The binder covers a mixed surface of helices and loops on its target, a CBS domain containing protein from Methanonatronarchaeum. That surface includes a proline-rich loop, several charged side chains and patches of exposed hydrophobic residues.

Target sequence: MSGIKAGDIMIPCSRVVCIGPDDHLAKARLVMSRNNVGGLPVTVEGRIVGFITLRDITLCPAPPEFRVSEMMTRDVITKDVDTSVKELADIMVETGIQRIPIVSGGSLVGLVTQSSVIKAARDVL

Starting minibinder, 93 residues: DEVKKYYKMTKKVVEEEAEEAKKSGAPYLKVLIKAKDKDGNEFSKTLELPYDQNLTKYQNKQFAKKQARLFLRLGLFEGQDIASASFKVEVVQ

Modelled complex:
Amino acid sequence: MSGIKAGDIMIPCSRVVCIGPDDHLAKARLVMSRNNVGGLPVTVEGRIVGFITLRDITLCPAPPEFRVSEMMTRDVITKDVDTSVKELADIMVETGIQRIPIVSGGSLVGLVTQSSVIKAARDVL
Amino acid sequence: DEVKKYYKMTKKVVEEEAEEAKKSGAPYLKVLIKAKDKDGNEFSKTLELPYDQNLTKYQNKQFAKKQARLFLRLGLFEGQDIASASFKVEVVQ
Repeated sequence: MSGIKAGDIMIPCSRVVCIGPDDHLAKARLVMSRNNVGGLPVTVEGRIVGFITLRDITLCPAPPEFRVSEMMTRDVITKDVDTSVKELADIMVETGIQRIPIVSGGSLVGLVTQSSVIKAARDVL
Repeated sequence: DEVKKYYKMTKKVVEEEAEEAKKSGAPYLKVLIKAKDKDGNEFSKTLELPYDQNLTKYQNKQFAKKQARLFLRLGLFEGQDIASASFKVEVVQ
């Protein structure tokens, strides 16, 4: 595990499913369901502006015509490609979040999930 | 309308749950809402919410802010012409 970094295990941004802040919550729910993902980075022209999860929609239900920006996490915890897997895991344990956007200069470059961390751990065991 | 009526009932339920926690000495959440109307007048509101033992402290605070923003957006506090708002959350134990 030492020496393995976010950039080594992340889902690259070309494969990350995202949503816009002006999209309806109904679309966010459909996109999550269709792609079998529990959360979406919220982006504007590649820049991360928030994060929204299925849990957000479930625990604080809002009318489906509300915008993603109204329910998204705005103070998103992000890290860079050089962040160690241990630090990512520590964040997930401490906060309970399951997905950490990886950014460079505010632009989304990837996404590390709990599965990303578990897969990296499995490959070393 | 029917959406607002539903959320009014939801707000009442969660406030009652928080009050029960407060009376029993269980933890609950206090959200301080600081808002400005479109004329720049400032006011504050307090919302008390139940603490979910299945969530971390971080998650409880994030969801409390979202719940408060939703109730404010739906016009569930008197003095409704909100232009901007901020939210501070305290876990009361």

The binder's second helix supplies most of the starting contacts, running from target I77, T95 and I97, past D56, to F66 and E70. Its first helix meets the target loop containing P61 and P63. All structures and binding changes described here come from computation, and none is measured. Each design is compared with the running best, initially the starting sequence.

## Design 1: Y58R+K65A

Does Y58R+K65A make this a better binder? No, it is predicted to be a far worse one. On the binder's second helix, Y58 rests against target I77, T95 and I97, while K65 only grazes target D75. The variant cannot be placed reliably on the target. A charged arginine plausibly suits that largely hydrophobic patch poorly, although the two edits are not separated. Neither is kept.

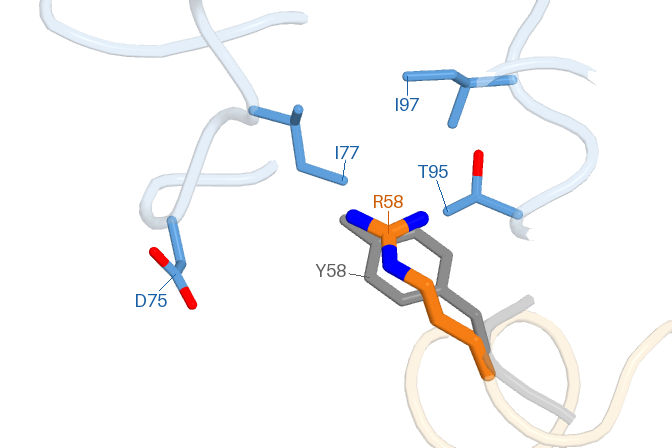
Y58R beside target D75, I77, T95 and I97, with the old side chain gray, the new one orange and target residues blue. The close-ups each come from a single predicted structure, whose polar contacts are dashed; the text counts only contacts that most of the models share.

## Design 2: K66E+R69K

Is K66E+R69K affinity-enhancing, affinity-reducing or neutral? Strongly affinity-reducing, by prediction. On the second helix, binder K66 forms a salt bridge with target D56 and a hydrogen bond with target T73, and binder R69 lies against target E70 and R74. No dependable binding arrangement emerges for the variant. R69K preserves charge, so the likelier culprit is K66E, which would set one acid against another. Both edits are dropped.

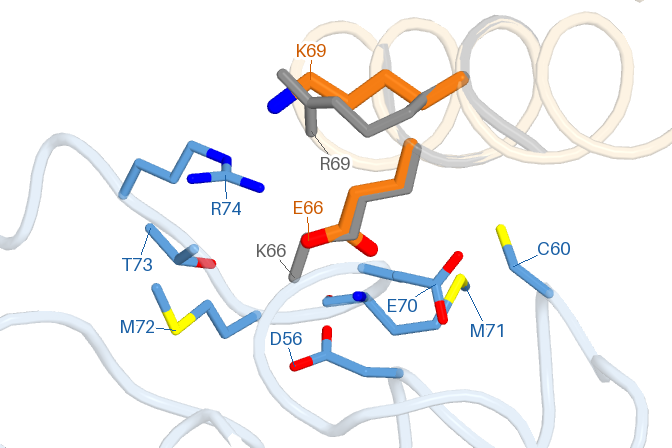
K66E+R69K laid onto the earlier design's pose, near target D56, E70, T73 and R74.

## Design 3: Q59N+L74Y

Is the binder improved by Q59N+L74Y? It appears not; predicted binding worsens. Binder Q59 touches target G96 and hydrogen-bonds to its backbone, whereas the shorter asparagine bonds to the backbone of target T95. Farther along the second helix, tyrosine at 74 meets target F66 just as leucine does, and binder L70 trades target A62 for M71. Losing the G96 contact may matter, but either edit could be responsible. The starting design stands.

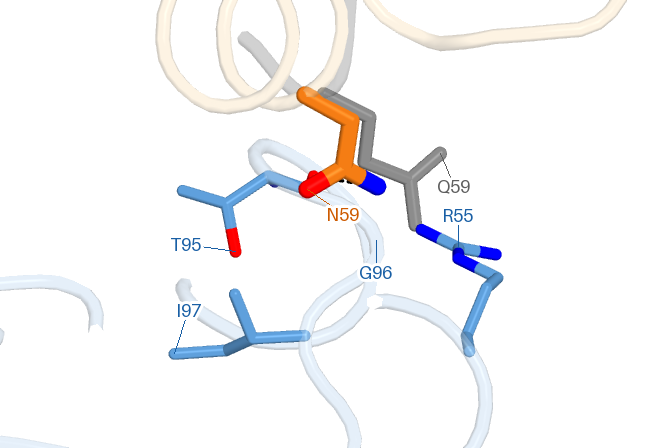
Q59N with target R55, T95, G96 and I97.

## Design 4: F63I

Does F63I damage the interface? No, it is expected to benefit binding. In the middle of the second helix, binder F63 lies against target R55, D56 and L59, and isoleucine keeps the last two. Binder K66 gains contact with target C60, while binder Y7 loses its packing against target P61. The smaller hydrophobic side chain may let the helix settle more comfortably. F63I is carried forward.

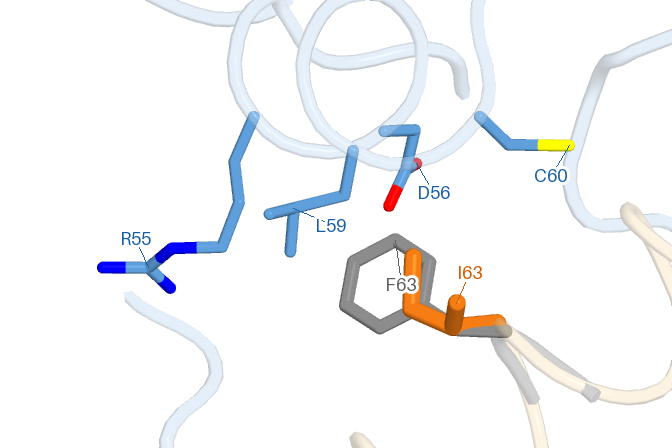
F63I with target R55, D56, L59 and C60.

## Design 5: V14A+Q59L

What does V14A+Q59L do to the interaction? It tightens the modelled interaction. Leucine at binder position 59 gives up glutamine's hydrogen bond to target G96, but still touches that residue and also reaches target R55. Nonpolar packing may be worth more here than a hydrogen bond for which water can compete. Position 14, on the first helix, has no lasting target contact before or after, though an indirect contribution remains possible. Both edits join the running best.

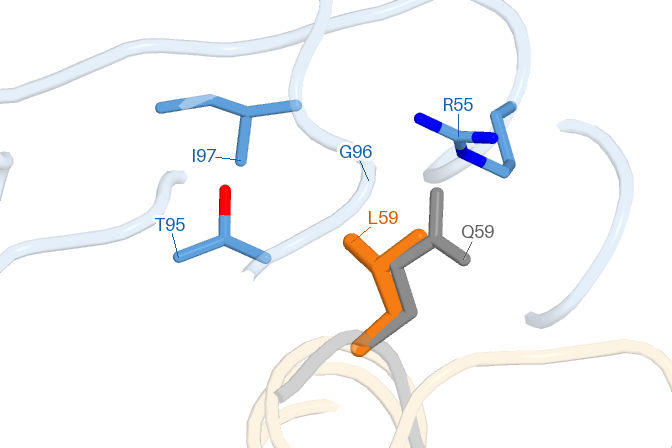
Q59L with target R55, T95, G96 and I97.

## Design 6: V3Y

Does V3Y tend to improve or spoil binding? It seems to do neither in the prediction. Binder V3, early in the first helix, only brushes target P63. Tyrosine spreads across target P61, A62, P63 and P64 and hydrogen-bonds to the A62 backbone. Binder I63 and L70 also gain contacts, but binder Y7, L59 and Q67 lose theirs with target P63, R55 and C60, respectively. Gains and losses may cancel, and the running best is unchanged.

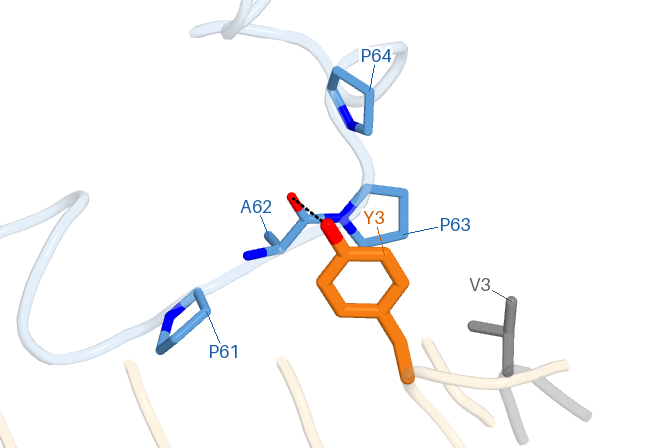
V3Y with target P61, A62, P63 and P64.

## Design 7: V3Y+Y6L

Does V3Y+Y6L make a better binder? No, a worse one, as modelled. Binder Y3 now covers target A62, P63 and P64, without the P61 contact or backbone hydrogen bond seen with V3Y alone. Among other losses, binder Q62 no longer bonds to target D75. The comparison implicates Y6L, presumably indirectly, since neither residue at position 6 holds a steady target contact here. The pair is set aside.

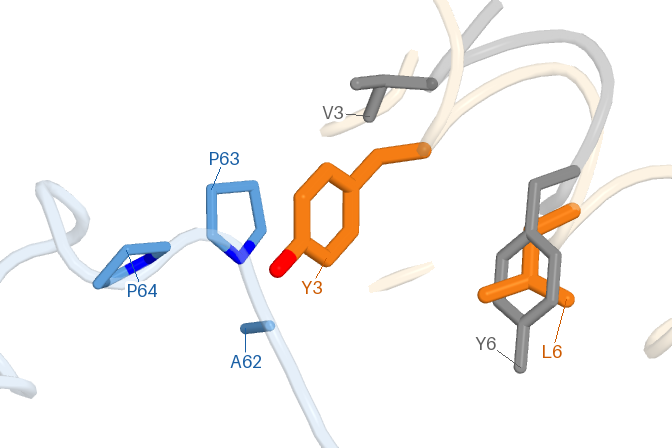
V3Y+Y6L with target A62, P63 and P64.

## Design 8: T10F

Should T10F be classed as affinity-enhancing, affinity-reducing or neutral? It is computed to be affinity-reducing. Binder T10, on the first helix, makes no consistent target contact, whereas phenylalanine reaches target P61. Other contacts appear too, but binder K66 loses a hydrogen bond to the backbone of target M71, and binder L59 loses target R55. The bulky ring may shift the binder at a net cost. The edit is not kept.

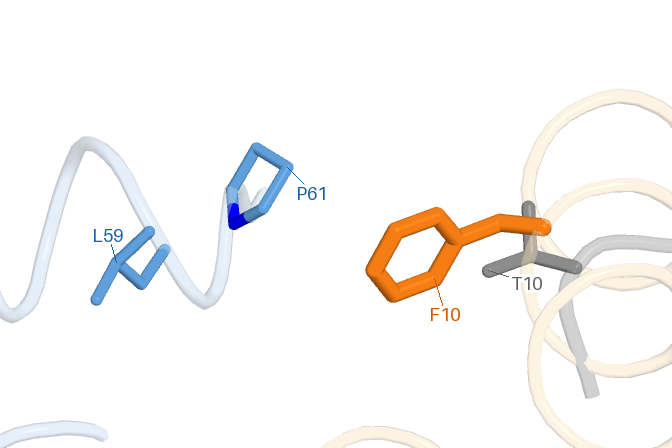
T10F with target L59 and P61.

## Design 9: T56Y+Y58S

Is the binder improved by T56Y+Y58S? It appears not; predicted binding worsens sharply. Binder T56, in the loop before the second helix, hydrogen-bonds to the backbone of target T95, beside the patch covered by binder Y58. The variant has no trustworthy placement. Serine would leave much of that patch bare, and tyrosine at 56 could crowd its edge, but their effects cannot be told apart. Both are discarded.

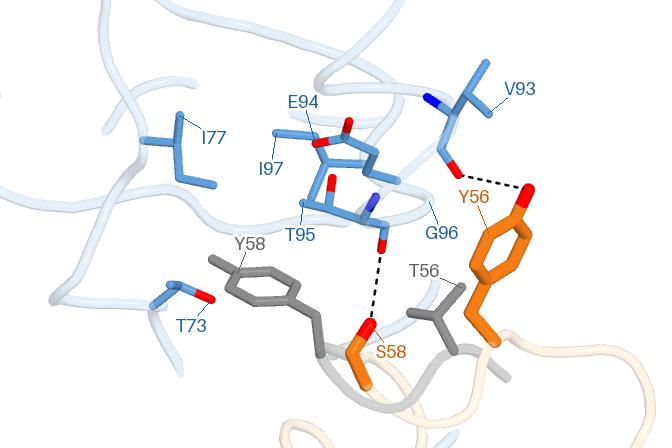
T56Y+Y58S with target residues including I77, T95, G96 and I97.

## Design 10: V3Y+R69H

Does V3Y+R69H harm the interface? No, binding is predicted to benefit. Where valine only skims target P63, binder Y3 again covers P61 through P64 and bonds to the A62 backbone, and binder Y6 now meets target P61. Aromatic rings often stack well against proline. On the second helix, binder R69 touches target E70 but sits near the like charge of target R74. The shorter, mostly neutral histidine hydrogen-bonds to E70 and no longer touches R74.

Because V3Y alone changes little, R69H appears to tip the balance, perhaps by easing repulsion. Whether it would help without Y3 is untested. Both edits are carried forward.

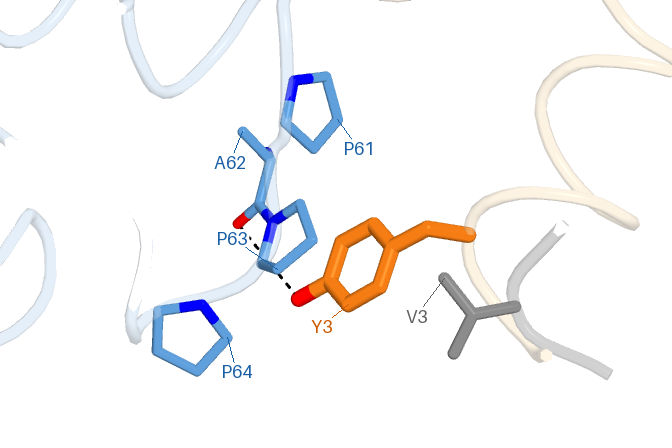
V3Y beside the target loop residues P61 through P64.

## Design 11: E90K

What does E90K do to the interaction? Nothing notable; the modelled interaction holds. Binder position 90 lies on the third strand, and neither glutamate nor lysine there engages the target steadily. That probably explains why even a charge reversal is tolerated. The running best retains E90.

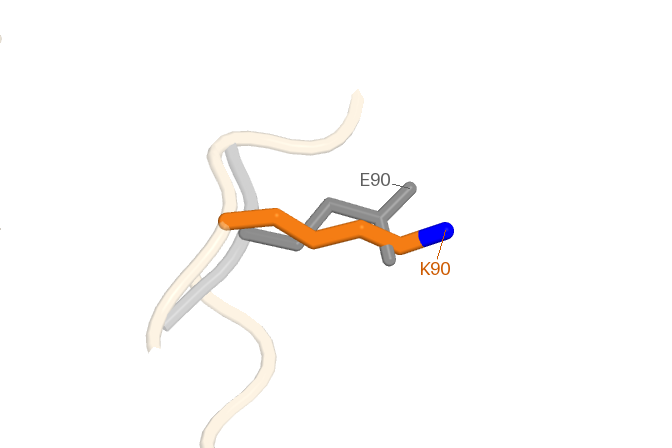
E90K, with no target residue close enough to be drawn.

## Design 12: T10F

Does T10F tend to improve or spoil binding in the current running best? It seems to do neither, by prediction. This time neither threonine nor phenylalanine keeps contact with the target. Binder Y3 and Y6 now lie against target P61, which may keep the new ring from engaging that loop as it does in design 8. An edit's effect can thus depend on its neighbours. T10 stays.

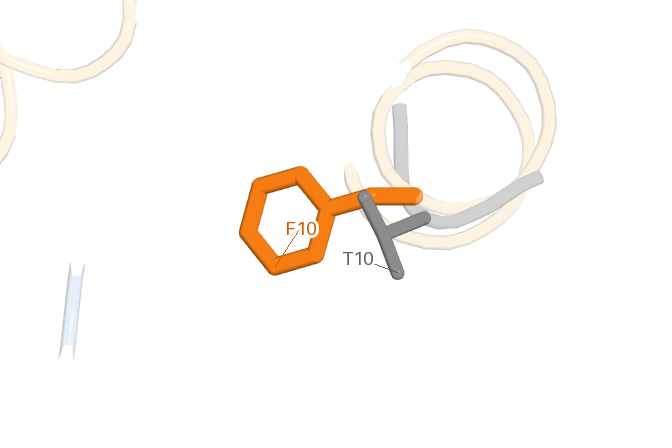
T10F, with no target residue near enough to appear.

## Design 13: L59Q

Does L59Q make this a better binder? No, it is predicted to make a worse one. Restoring glutamine keeps the contact with target G96 and recovers the hydrogen bond to its backbone, and binder Q62 bonds to target D75 again. Those bonds may not repay the cost of stripping water from polar groups. This single reversal supports crediting leucine in design 5, and binder L59 stays.

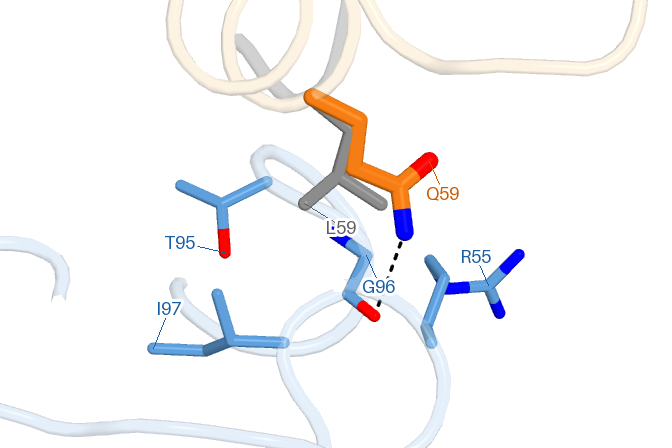
L59Q with target R55, T95, G96 and I97.

## Design 14: K66E

Is K66E alone affinity-enhancing, affinity-reducing or neutral? It is computed to be strongly affinity-reducing. Binder K66 forms a salt bridge with target D56, lies against C60 and M71, and hydrogen-bonds to T73 and the M71 backbone. With glutamate, no convincing complex emerges, probably because it cannot donate those hydrogen bonds and would repel D56. This edit could therefore account for design 2 by itself. K66 is retained.

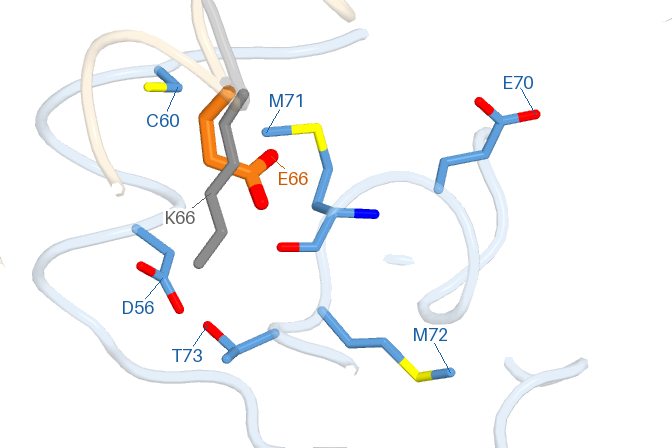
K66E laid onto the earlier design's pose, near target D56, C60, M71 and T73.

## Design 15: Y58L+L70M

Is the binder improved by Y58L+L70M? Apparently not; modelled binding worsens. Leucine at binder position 58 keeps target T95 but loses I77 and I97. Methionine at binder position 70 keeps target A62, F66 and M71 but loses C60, as does binder I63. Packing thins at two places along the second helix, and either could explain the decline. Neither edit is adopted.

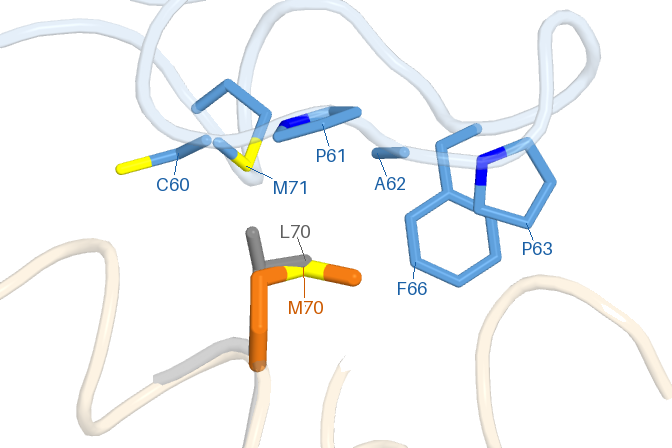
L70M with target residues including C60, A62, F66 and M71.

## Design 16: L55Q+T56L

Does L55Q+T56L damage the interface? Yes, binding is expected to suffer greatly. In the binder's loop, L55 makes only glancing contact with target R55 and L59, while T56 touches and hydrogen-bonds to target T95. The variant's position on the target is uncertain. As in design 9, a larger residue replaces threonine, which suggests that T56 matters, but it is never changed alone. The loop stays as it is.

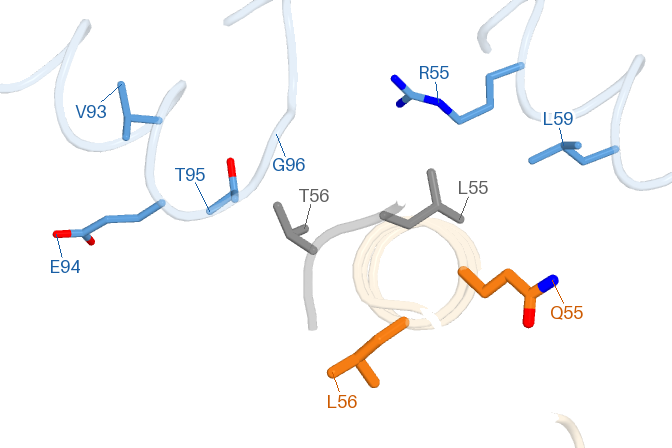
L55Q+T56L laid onto the earlier design's pose, near target R55, L59 and T95.

## Design 17: Y6L+T10F

What does Y6L+T10F do to the interaction? It loosens the predicted interaction. Binder Y6 rests on target P61, a contact that leucine fails to maintain, and position 10 has no steady contact either way. Since T10F alone is neutral in this running best, loss of the Y6 ring is the likelier cause. Both edits are dropped.

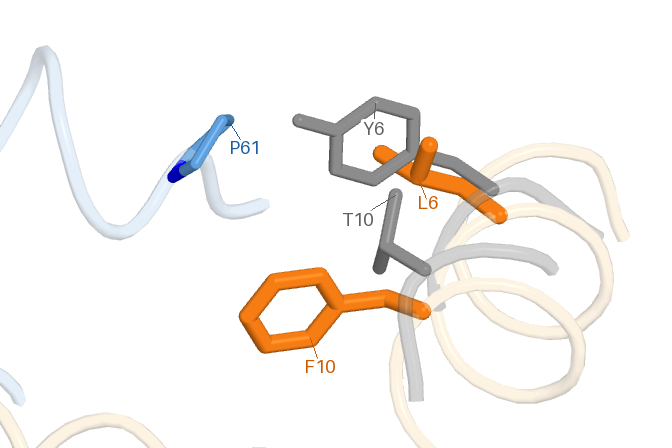
Y6L+T10F with target P61.

## Design 18: Y58F+L70M

Does Y58F+L70M tend to improve or spoil binding? It tends to spoil it, according to the prediction. Phenylalanine at binder position 58 preserves the contacts with target I77, T95 and I97, but binder positions 70 and 63 again lose target C60. That repeated loss casts suspicion on L70M, although a role for the missing tyrosine hydroxyl cannot be excluded. Neither edit is kept.

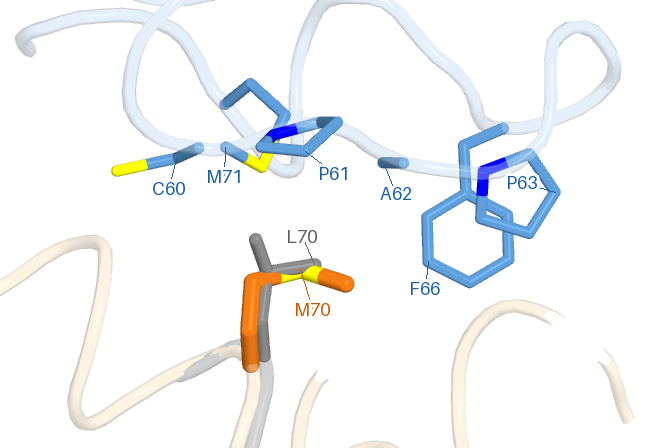
L70M beside target C60, A62, F66 and M71.

## The overall best

Design 10 is the overall best, carrying V3Y+V14A+Q59L+F63I+R69H. It is predicted to bind far better than the start, and its interface is modelled with confidence.

Final sequence: DEYKKYYKMTKKVAEEEAEEAKKSGAPYLKVLIKAKDKDGNEFSKTLELPYDQNLTKYLNKQIAKKQAHLFLRLGLFEGQDIASASFKVEVVQ

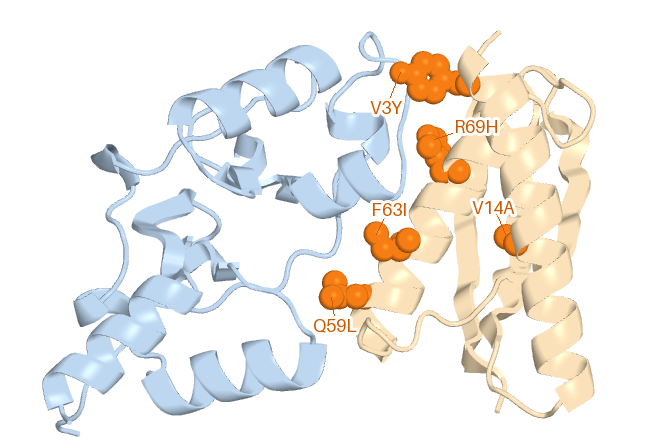
The whole final complex, with the target pale blue, the binder pale orange and side chains that differ from the start as orange spheres.

## What this target wants

The predictions favor a second helix anchored by lysine at binder position 66, facing target D56, M71 and T73, and by tyrosine at 58, covering target I77, T95 and I97. Binder T56 adds a small, hydrogen-bonding neighbour. Aliphatic side chains suit binder positions 59, 63 and 70: leucine against target G96, isoleucine against target L59 and C60, and leucine against target C60, A62, F66 and M71. Binder H69 and R73 supply polar partners for target E70. On the first helix, tyrosines at 3, 6 and 7 cover the target's proline-rich loop, though a gain with Y3 appears only alongside R69H.

The predictions argue most clearly against an acid at binder position 66, and also against glutamine at 59, phenylalanine at 63 and leucine at 6. Replacing binder T56, Y58 or L70 looks risky, on the evidence of paired edits alone, and phenylalanine at 10 offers no benefit. Extra contacts or hydrogen bonds do not by themselves improve predicted binding to this surface.